Designing a minibinder against ErpA

The target is the iron-sulfur cluster insertion protein ErpA from an Actinomycetota bacterium.

Target sequence: MSETLTHTVDLTEVARDKVRALIEAEANEELRLRIEVKTGGCSGFIYQLFFDEELSESDAVRDFNGVQVVVDMKSVPYLDGASIDYEDTIQKQGFTIDNPNAQSTCACGDSFG

Starting binder sequence: SLSSSMSEEELYAAFLRLQEEAYREAMELFRRENGLDGEFSKEELQQIYFRAMIILRRKWKKLLAN

This is the structural model for those sequences.
């Protein structure tokens, strides 16, 4: 199969630029931003962010001007229309996830509201 | 394996523990690489956080493979 798997997760320009800077600082061009969803019992989803050097055949990849975002195919349906952003304000620093599919589920530690 | 026998609550607790471990390991590596022996600046903490995200992925995959 020669076709590339894809997903619909978006990466904002701010987040893309931050990831690029981090990959350059680590001097490892194989690093990609990975987002996974784990089901948390009967009511919730847990979002996990990583930097990952590896890909598998079951991974969907999108390129954002040289920065790649990877989602395993099992997670793709749960992340439809989601967006990854980066906050660098006085009150908050770090990656944030806006997922329109998140509903009245119990929040878990890495969840964003 | 550990991942196949753990409840969702146990898996989440393990993830949080690995996150803490990854952060601590990243701090130790950063100190060693830069000869630092004190409080980290905001910028240094940011670099440590991102390195911890790399380390966490490796630890998480290892846990799930077991």
């Amino acid at each position: 199969m020669s076709e590339t798997l894809t997903h619909t997760v978006d990466l904002t320009e701010v987040a893309r630029d931050k990831v690029r800077a981090l990959i350059e600082a680590e001097a490892n061009e194989e690093l990609r931003l990975r987002i996974e969803v784990k089901t948390g019992g009967c009511s919730g989803f847990i979002y996990q962010l990583f930097f990952d050097e590896e890909l598998s055949e079951s991974d969907a990849v999108r390129d954002f001007n040289g920065v790649q975002v990877v989602v395993d195919m099992k997670s793709v349906p749960y992340l439809d229309g989601a967006s990854i952003d980066y906050e660098d304000t006085i009150q908050k620093q770090g990656f944030t996830i806006d997922n329109p599919n998140a509903q009245s589920t119990c929040a878990c530690g890495d969840s964003f509201g | 394996s550990l991942s196949s026998s753990m409840s969702e609550e146990e898996l989440y607790a393990a993830f949080l523990r690995l996150q803490e471990e990854a952060y601590r390991e990243a701090m130790e590596l950063f100190r060693r690489e830069n000869g630092l022996d004190g409080e980290f600046s905001k910028e240094e903490l940011q670099q440590i956080y991102f390195r911890a995200m790399i380390i966490l992925r490796r630890k998480w995959k290892k846990l799930l493979a077991n």

All structures and outcomes described here come from model predictions, and none has been measured experimentally.

The first design makes the binder mutation F15I and scores below the starting design, which serves as the template. F15, in the binder's first helix, lies against target strand residues Q48 and F50. With isoleucine the complex cannot be modelled reliably, perhaps because a short, branched side chain cannot cover that surface as a ring does.

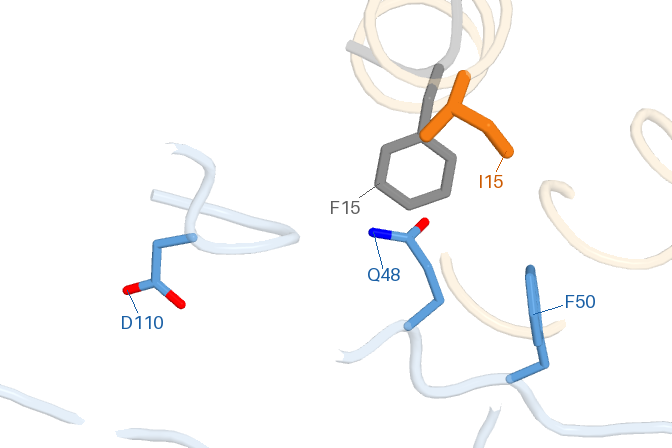
F15I near target Q48 and F50, with the old side chain gray, the new one orange and target residues blue. Throughout, dashed lines are the polar contacts of just the one model drawn; a bond that most other predictions lack is treated as absent in the text.

Combining F15V, R57Y and K61N is predicted to weaken binding greatly. In the binder's second helix, R57 forms salt bridges with target E36 and D52, and K61 with D52 and E54. The design gives up both charges and the F15 ring, and no dependable pose remains. Any of these losses could contribute.

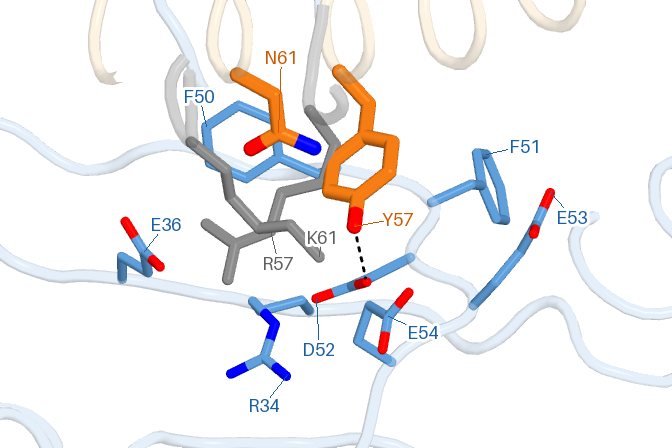
R57Y and K61N near target R34, E36, D52 and E54.

A design with M53L, I54W and L56F scores far below the template. Binder M53 rests against target L49, F50, F51 and F95, I54 against E26 and L31, and L56 against F50. The replacements are all hydrophobic, yet their binding mode is uncertain, which suggests that shape matters here too.

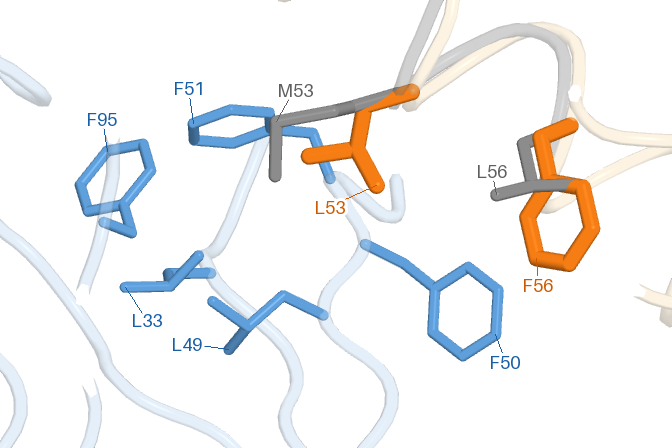
M53L and L56F laid onto the earlier pose, near target L49, F50, F51 and F95.

Q47K is expected to give a stronger binder, and this design becomes the template. The glutamine only grazes target A25 and the lysine only grazes L22, so direct contacts do not explain the gain. Elsewhere, binder E8 gains a hydrogen bond to target T39, and M53 reaches target F112.

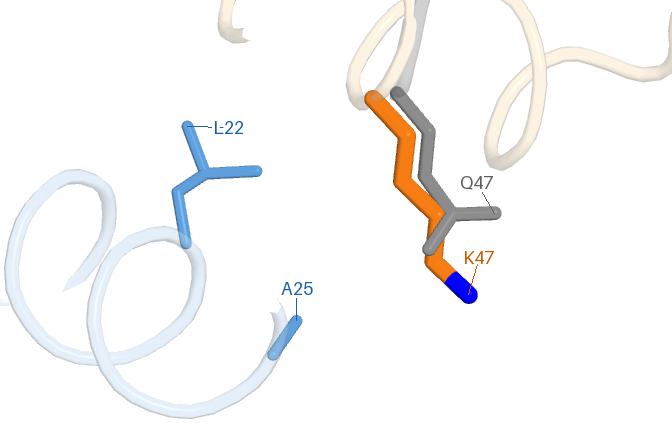
Q47K beside target L22 and A25.

With E43R, the design scores far below the template. Binder E43 has no lasting contact with the target, yet the arginine variant cannot be placed with confidence. The contacts offer no explanation.

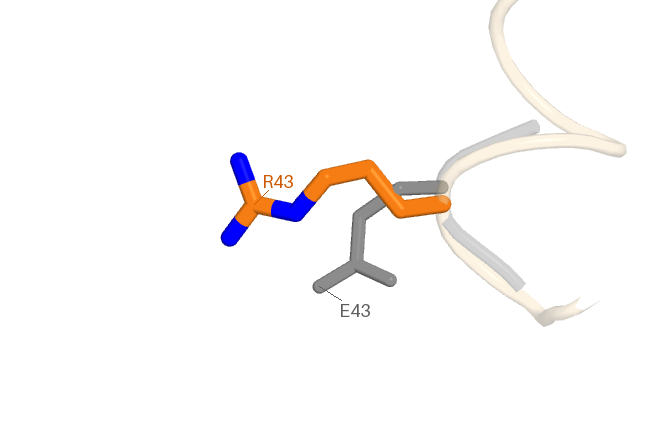
E43R, with no target residue close enough to draw.

E43R together with Y49M and F50A is predicted to strengthen binding, and all three mutations enter the template. Binder position 49 trades target F112 for L22 and F95. The binder's F50 had touched target L22, I23, E26, L31 and F51, whereas alanine touches only L22. R43 makes no lasting contact and scored poorly alone, so the gain probably comes from positions 49 and 50. Removing the ring may let the helix settle while methionine fills the neighbouring hydrophobic space.

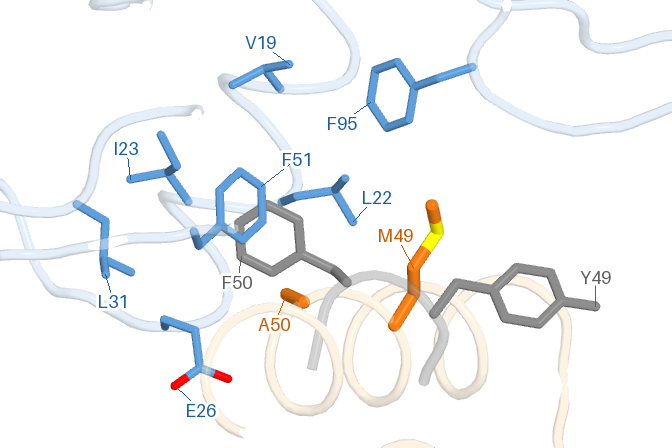
F50A and Y49M near target L22, I23, F51 and F95.

The combination of E8Y, K42R and L56W is expected to be a much weaker binder. It alters the E8 hydrogen bond to target T39, the glancing contact of K42 with target D88 and Q93, and the L56 contact with target F50. No reliable pose emerges. The two large rings may be hard to accommodate, but the effects cannot be separated.

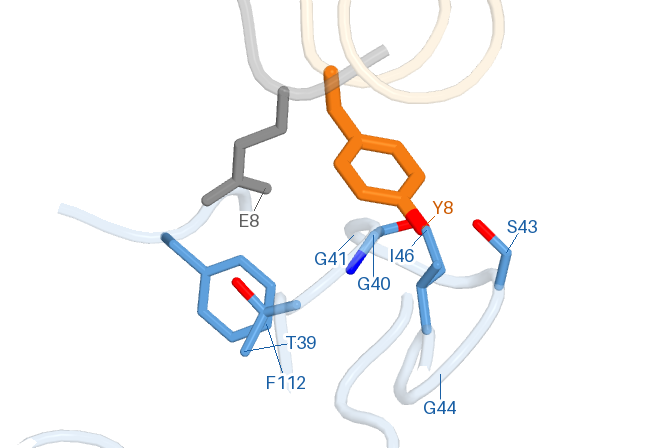
E8Y laid onto the earlier pose, near target T39, G40 and I46.

E8L scores above the template and replaces it. The glutamate's hydrogen bond to target T39 gives way to leucine packing against K38, T39, G40, S43, G44, I46 and F112. Glycines leave this patch open, and a nonpolar side chain can probably nestle into it without the cost of burying a charge. Binder L11 also gains contact with target K38, and W60 a hydrogen bond to target E36.

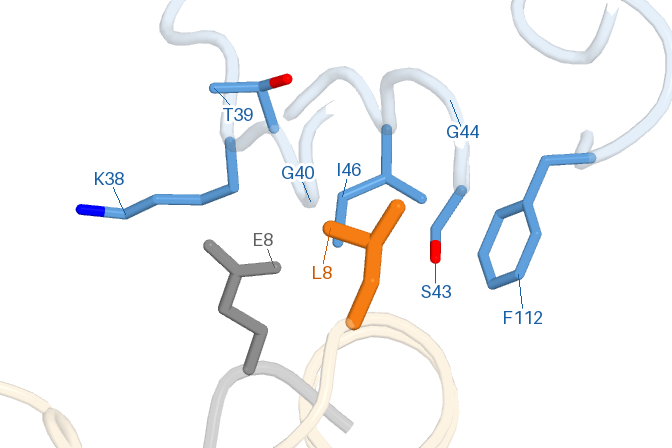
E8L among target K38, T39, G40, G44, I46 and F112.

The mutation S4D is predicted to weaken binding. Neither side chain at this binder loop position keeps a contact with the target. Binder L11 loses target K38 while W60 gains a hydrogen bond to Q48, so any effect seems indirect.

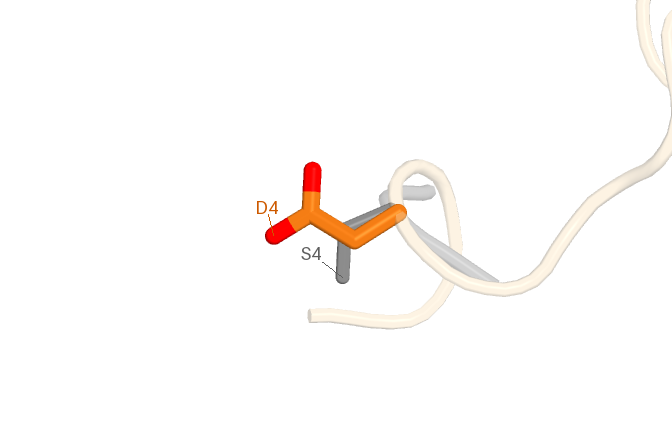
S4D, with no target residue close enough to draw.

A50H scores far below the template. Binder A50 sits against L22 on the target's helix, and histidine leaves the pose uncertain. Phenylalanine occupied this position in earlier templates, so size may not be the whole problem. A polar ring probably suits these largely hydrophobic surroundings poorly.

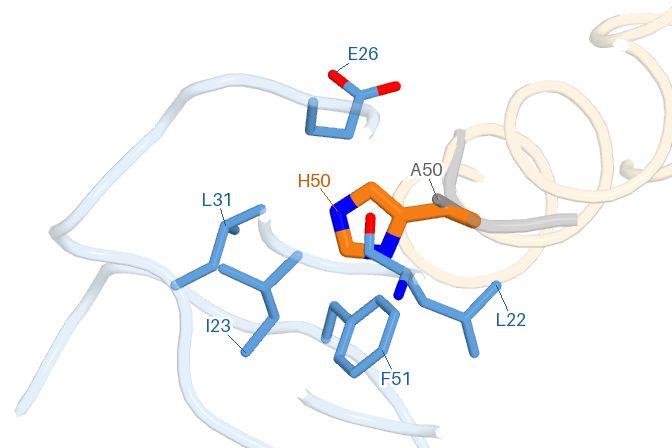
A50H laid onto the earlier pose, near target L22, I23 and F51.

Together, L8T, F15T and I54L are expected to make a much weaker binder. T8 hydrogen-bonds to the backbone of target S43 but retains only I46 from the leucine's packing. T15 hydrogen-bonds to target Q48 and loses F50, while L54 keeps E26 and L31 and adds F51. The new hydrogen bonds seem not to repay the lost nonpolar contact, although no single mutation can be blamed.

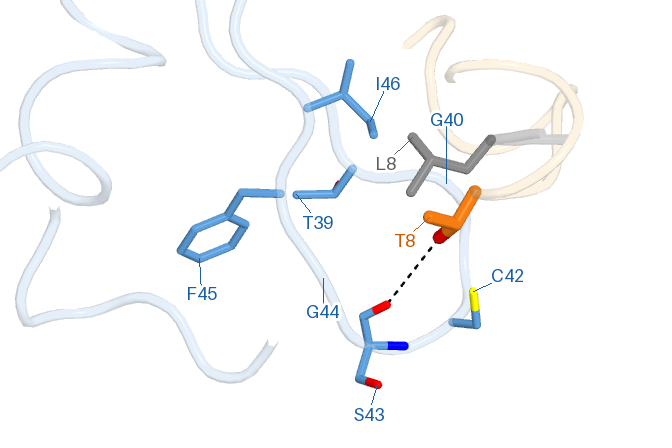
L8T near target S43, G44 and I46.

Y12F scores below the template. Both rings rest on target I46, and no hydrogen bond is seen for the tyrosine hydroxyl, so the local contacts leave the result unexplained. The binder does lose the L11 contact with target K38 and the W60 hydrogen bond to E36, while its Q46 gains contact with target A21.

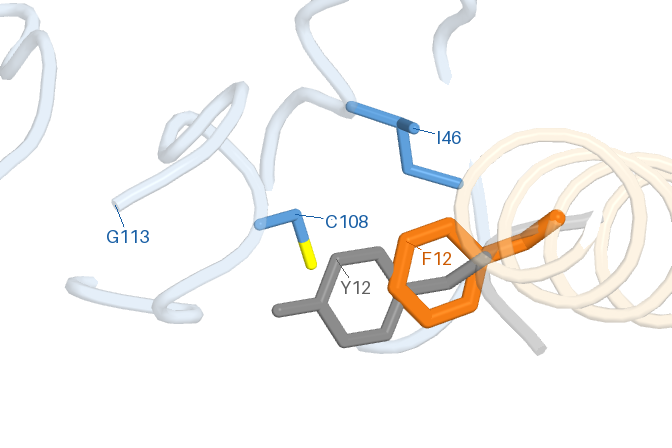
Y12F beside target I46.

For M53I, the prediction is much weaker binding. Besides packing against target L49, F50, F51 and F95, binder M53 makes a backbone hydrogen bond with F51. Isoleucine yields no trustworthy pose. As the earlier design containing leucine here also hints, the site seems to need methionine's long, flexible, unbranched chain.

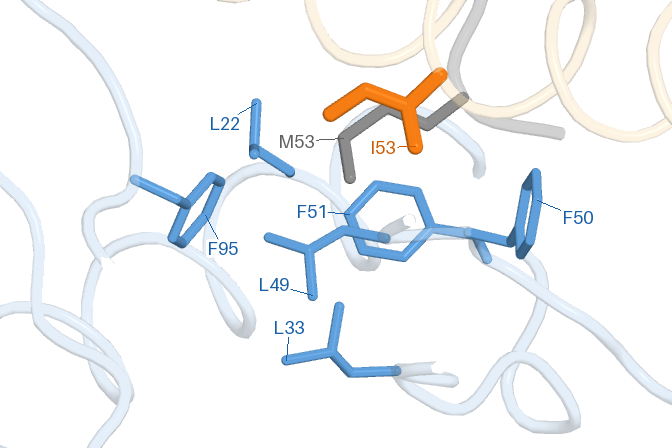
M53I near target L49, F50, F51 and F95.

The A50N design falls far below the template in score. It replaces the methyl group against target L22 with an amide, and its placement becomes uncertain. As with histidine, a polar group may be buried without a partner.

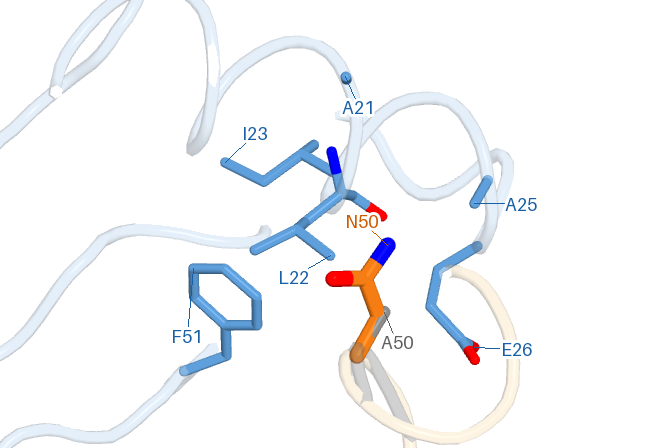
A50N laid onto the earlier pose, near target L22, I23 and F51.

R57E is predicted to weaken binding sharply, and no convincing pose is found. Binder R57 packs against target R34, F50 and D52 and pairs with E36 and D52. Although the positive R34 is close, those two acidic residues appear to dominate, and they would repel a glutamate.

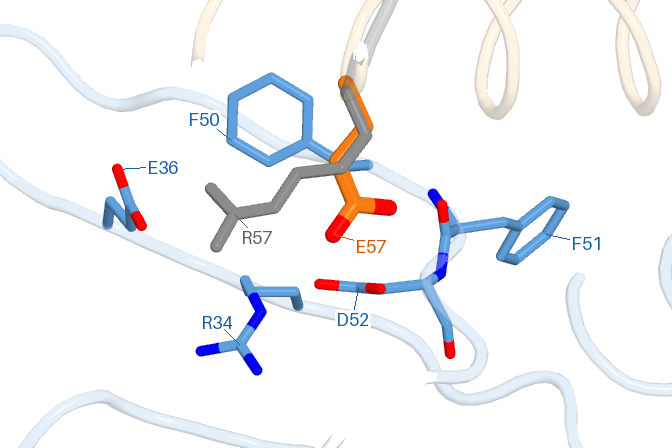
R57E laid onto the earlier pose, near target R34, E36 and D52.

F15I, now made in the current template, scores far below it. This time a pose is available, in which isoleucine keeps target Q48 but loses F50. That supports the inference that the ring is needed to reach both.

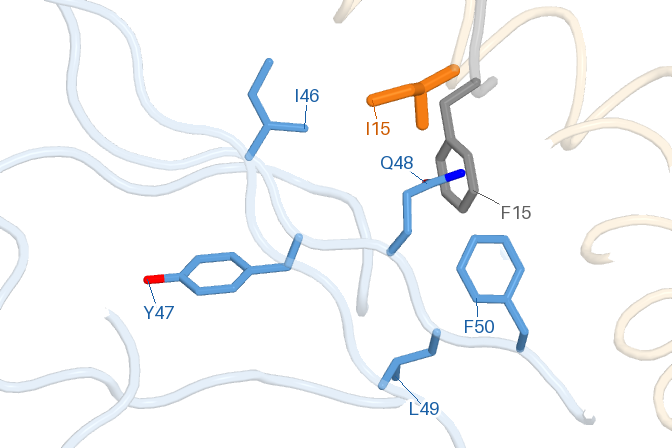
F15I near target Q48 and F50.

L56E is expected to be a far weaker binder. The glutamate still lies against target F50, and binder W60 gains a hydrogen bond to target Q48. The contact survives, but a carboxylate is probably a poor substitute for leucine against an aromatic ring.

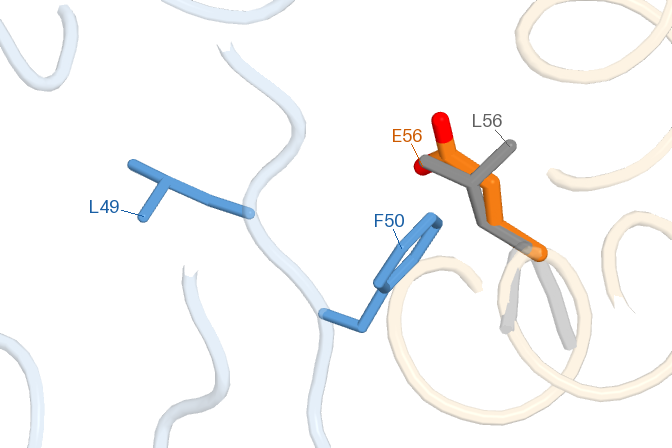
L56E beside target L49 and F50.

The best design overall is the one that introduced E8L, and it also carries E43R, Q47K, Y49M and F50A. It scores far above the starting design, and its interface is predicted with confidence.

Final binder sequence: SLSSSMSLEELYAAFLRLQEEAYREAMELFRRENGLDGEFSKRELQKIMARAMIILRRKWKKLLAN

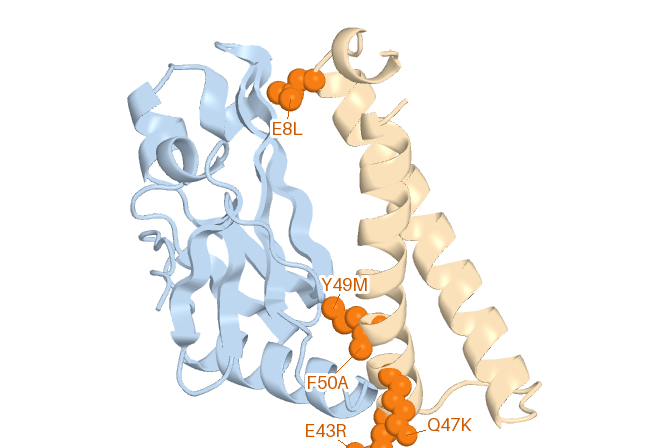
The final complex, with the target pale blue, the binder pale orange and side chains that differ from the start as orange spheres.

The predictions favor a binder that covers the target's strand around Q48 to F51 with closely fitted nonpolar side chains. Target F50 is central, contacted by binder F15, M53, L56, R57 and W60. Position 15 does best with its aromatic ring, 53 with methionine and 56 with leucine. On one side, the target's glycine-rich patch near I46 prefers leucine at binder position 8, with tyrosine kept at 12. On the other, target L22 and F95 are best met by methionine at 49 beside alanine at 50, a pair tested only together.

Around this core, the predictions favor positive side chains facing the target's acids, above all binder R57 against E36 and D52. Binder R51 and K61 also pair with target E26 and E54, though neither was changed alone. The changes to avoid are short, branched residues at 15 and 53, polar residues at 50, and negative charge at 56 or 57. Binder positions 4, 43 and 47 shift the predictions with little or no target contact, so mutations there are best checked in each new template.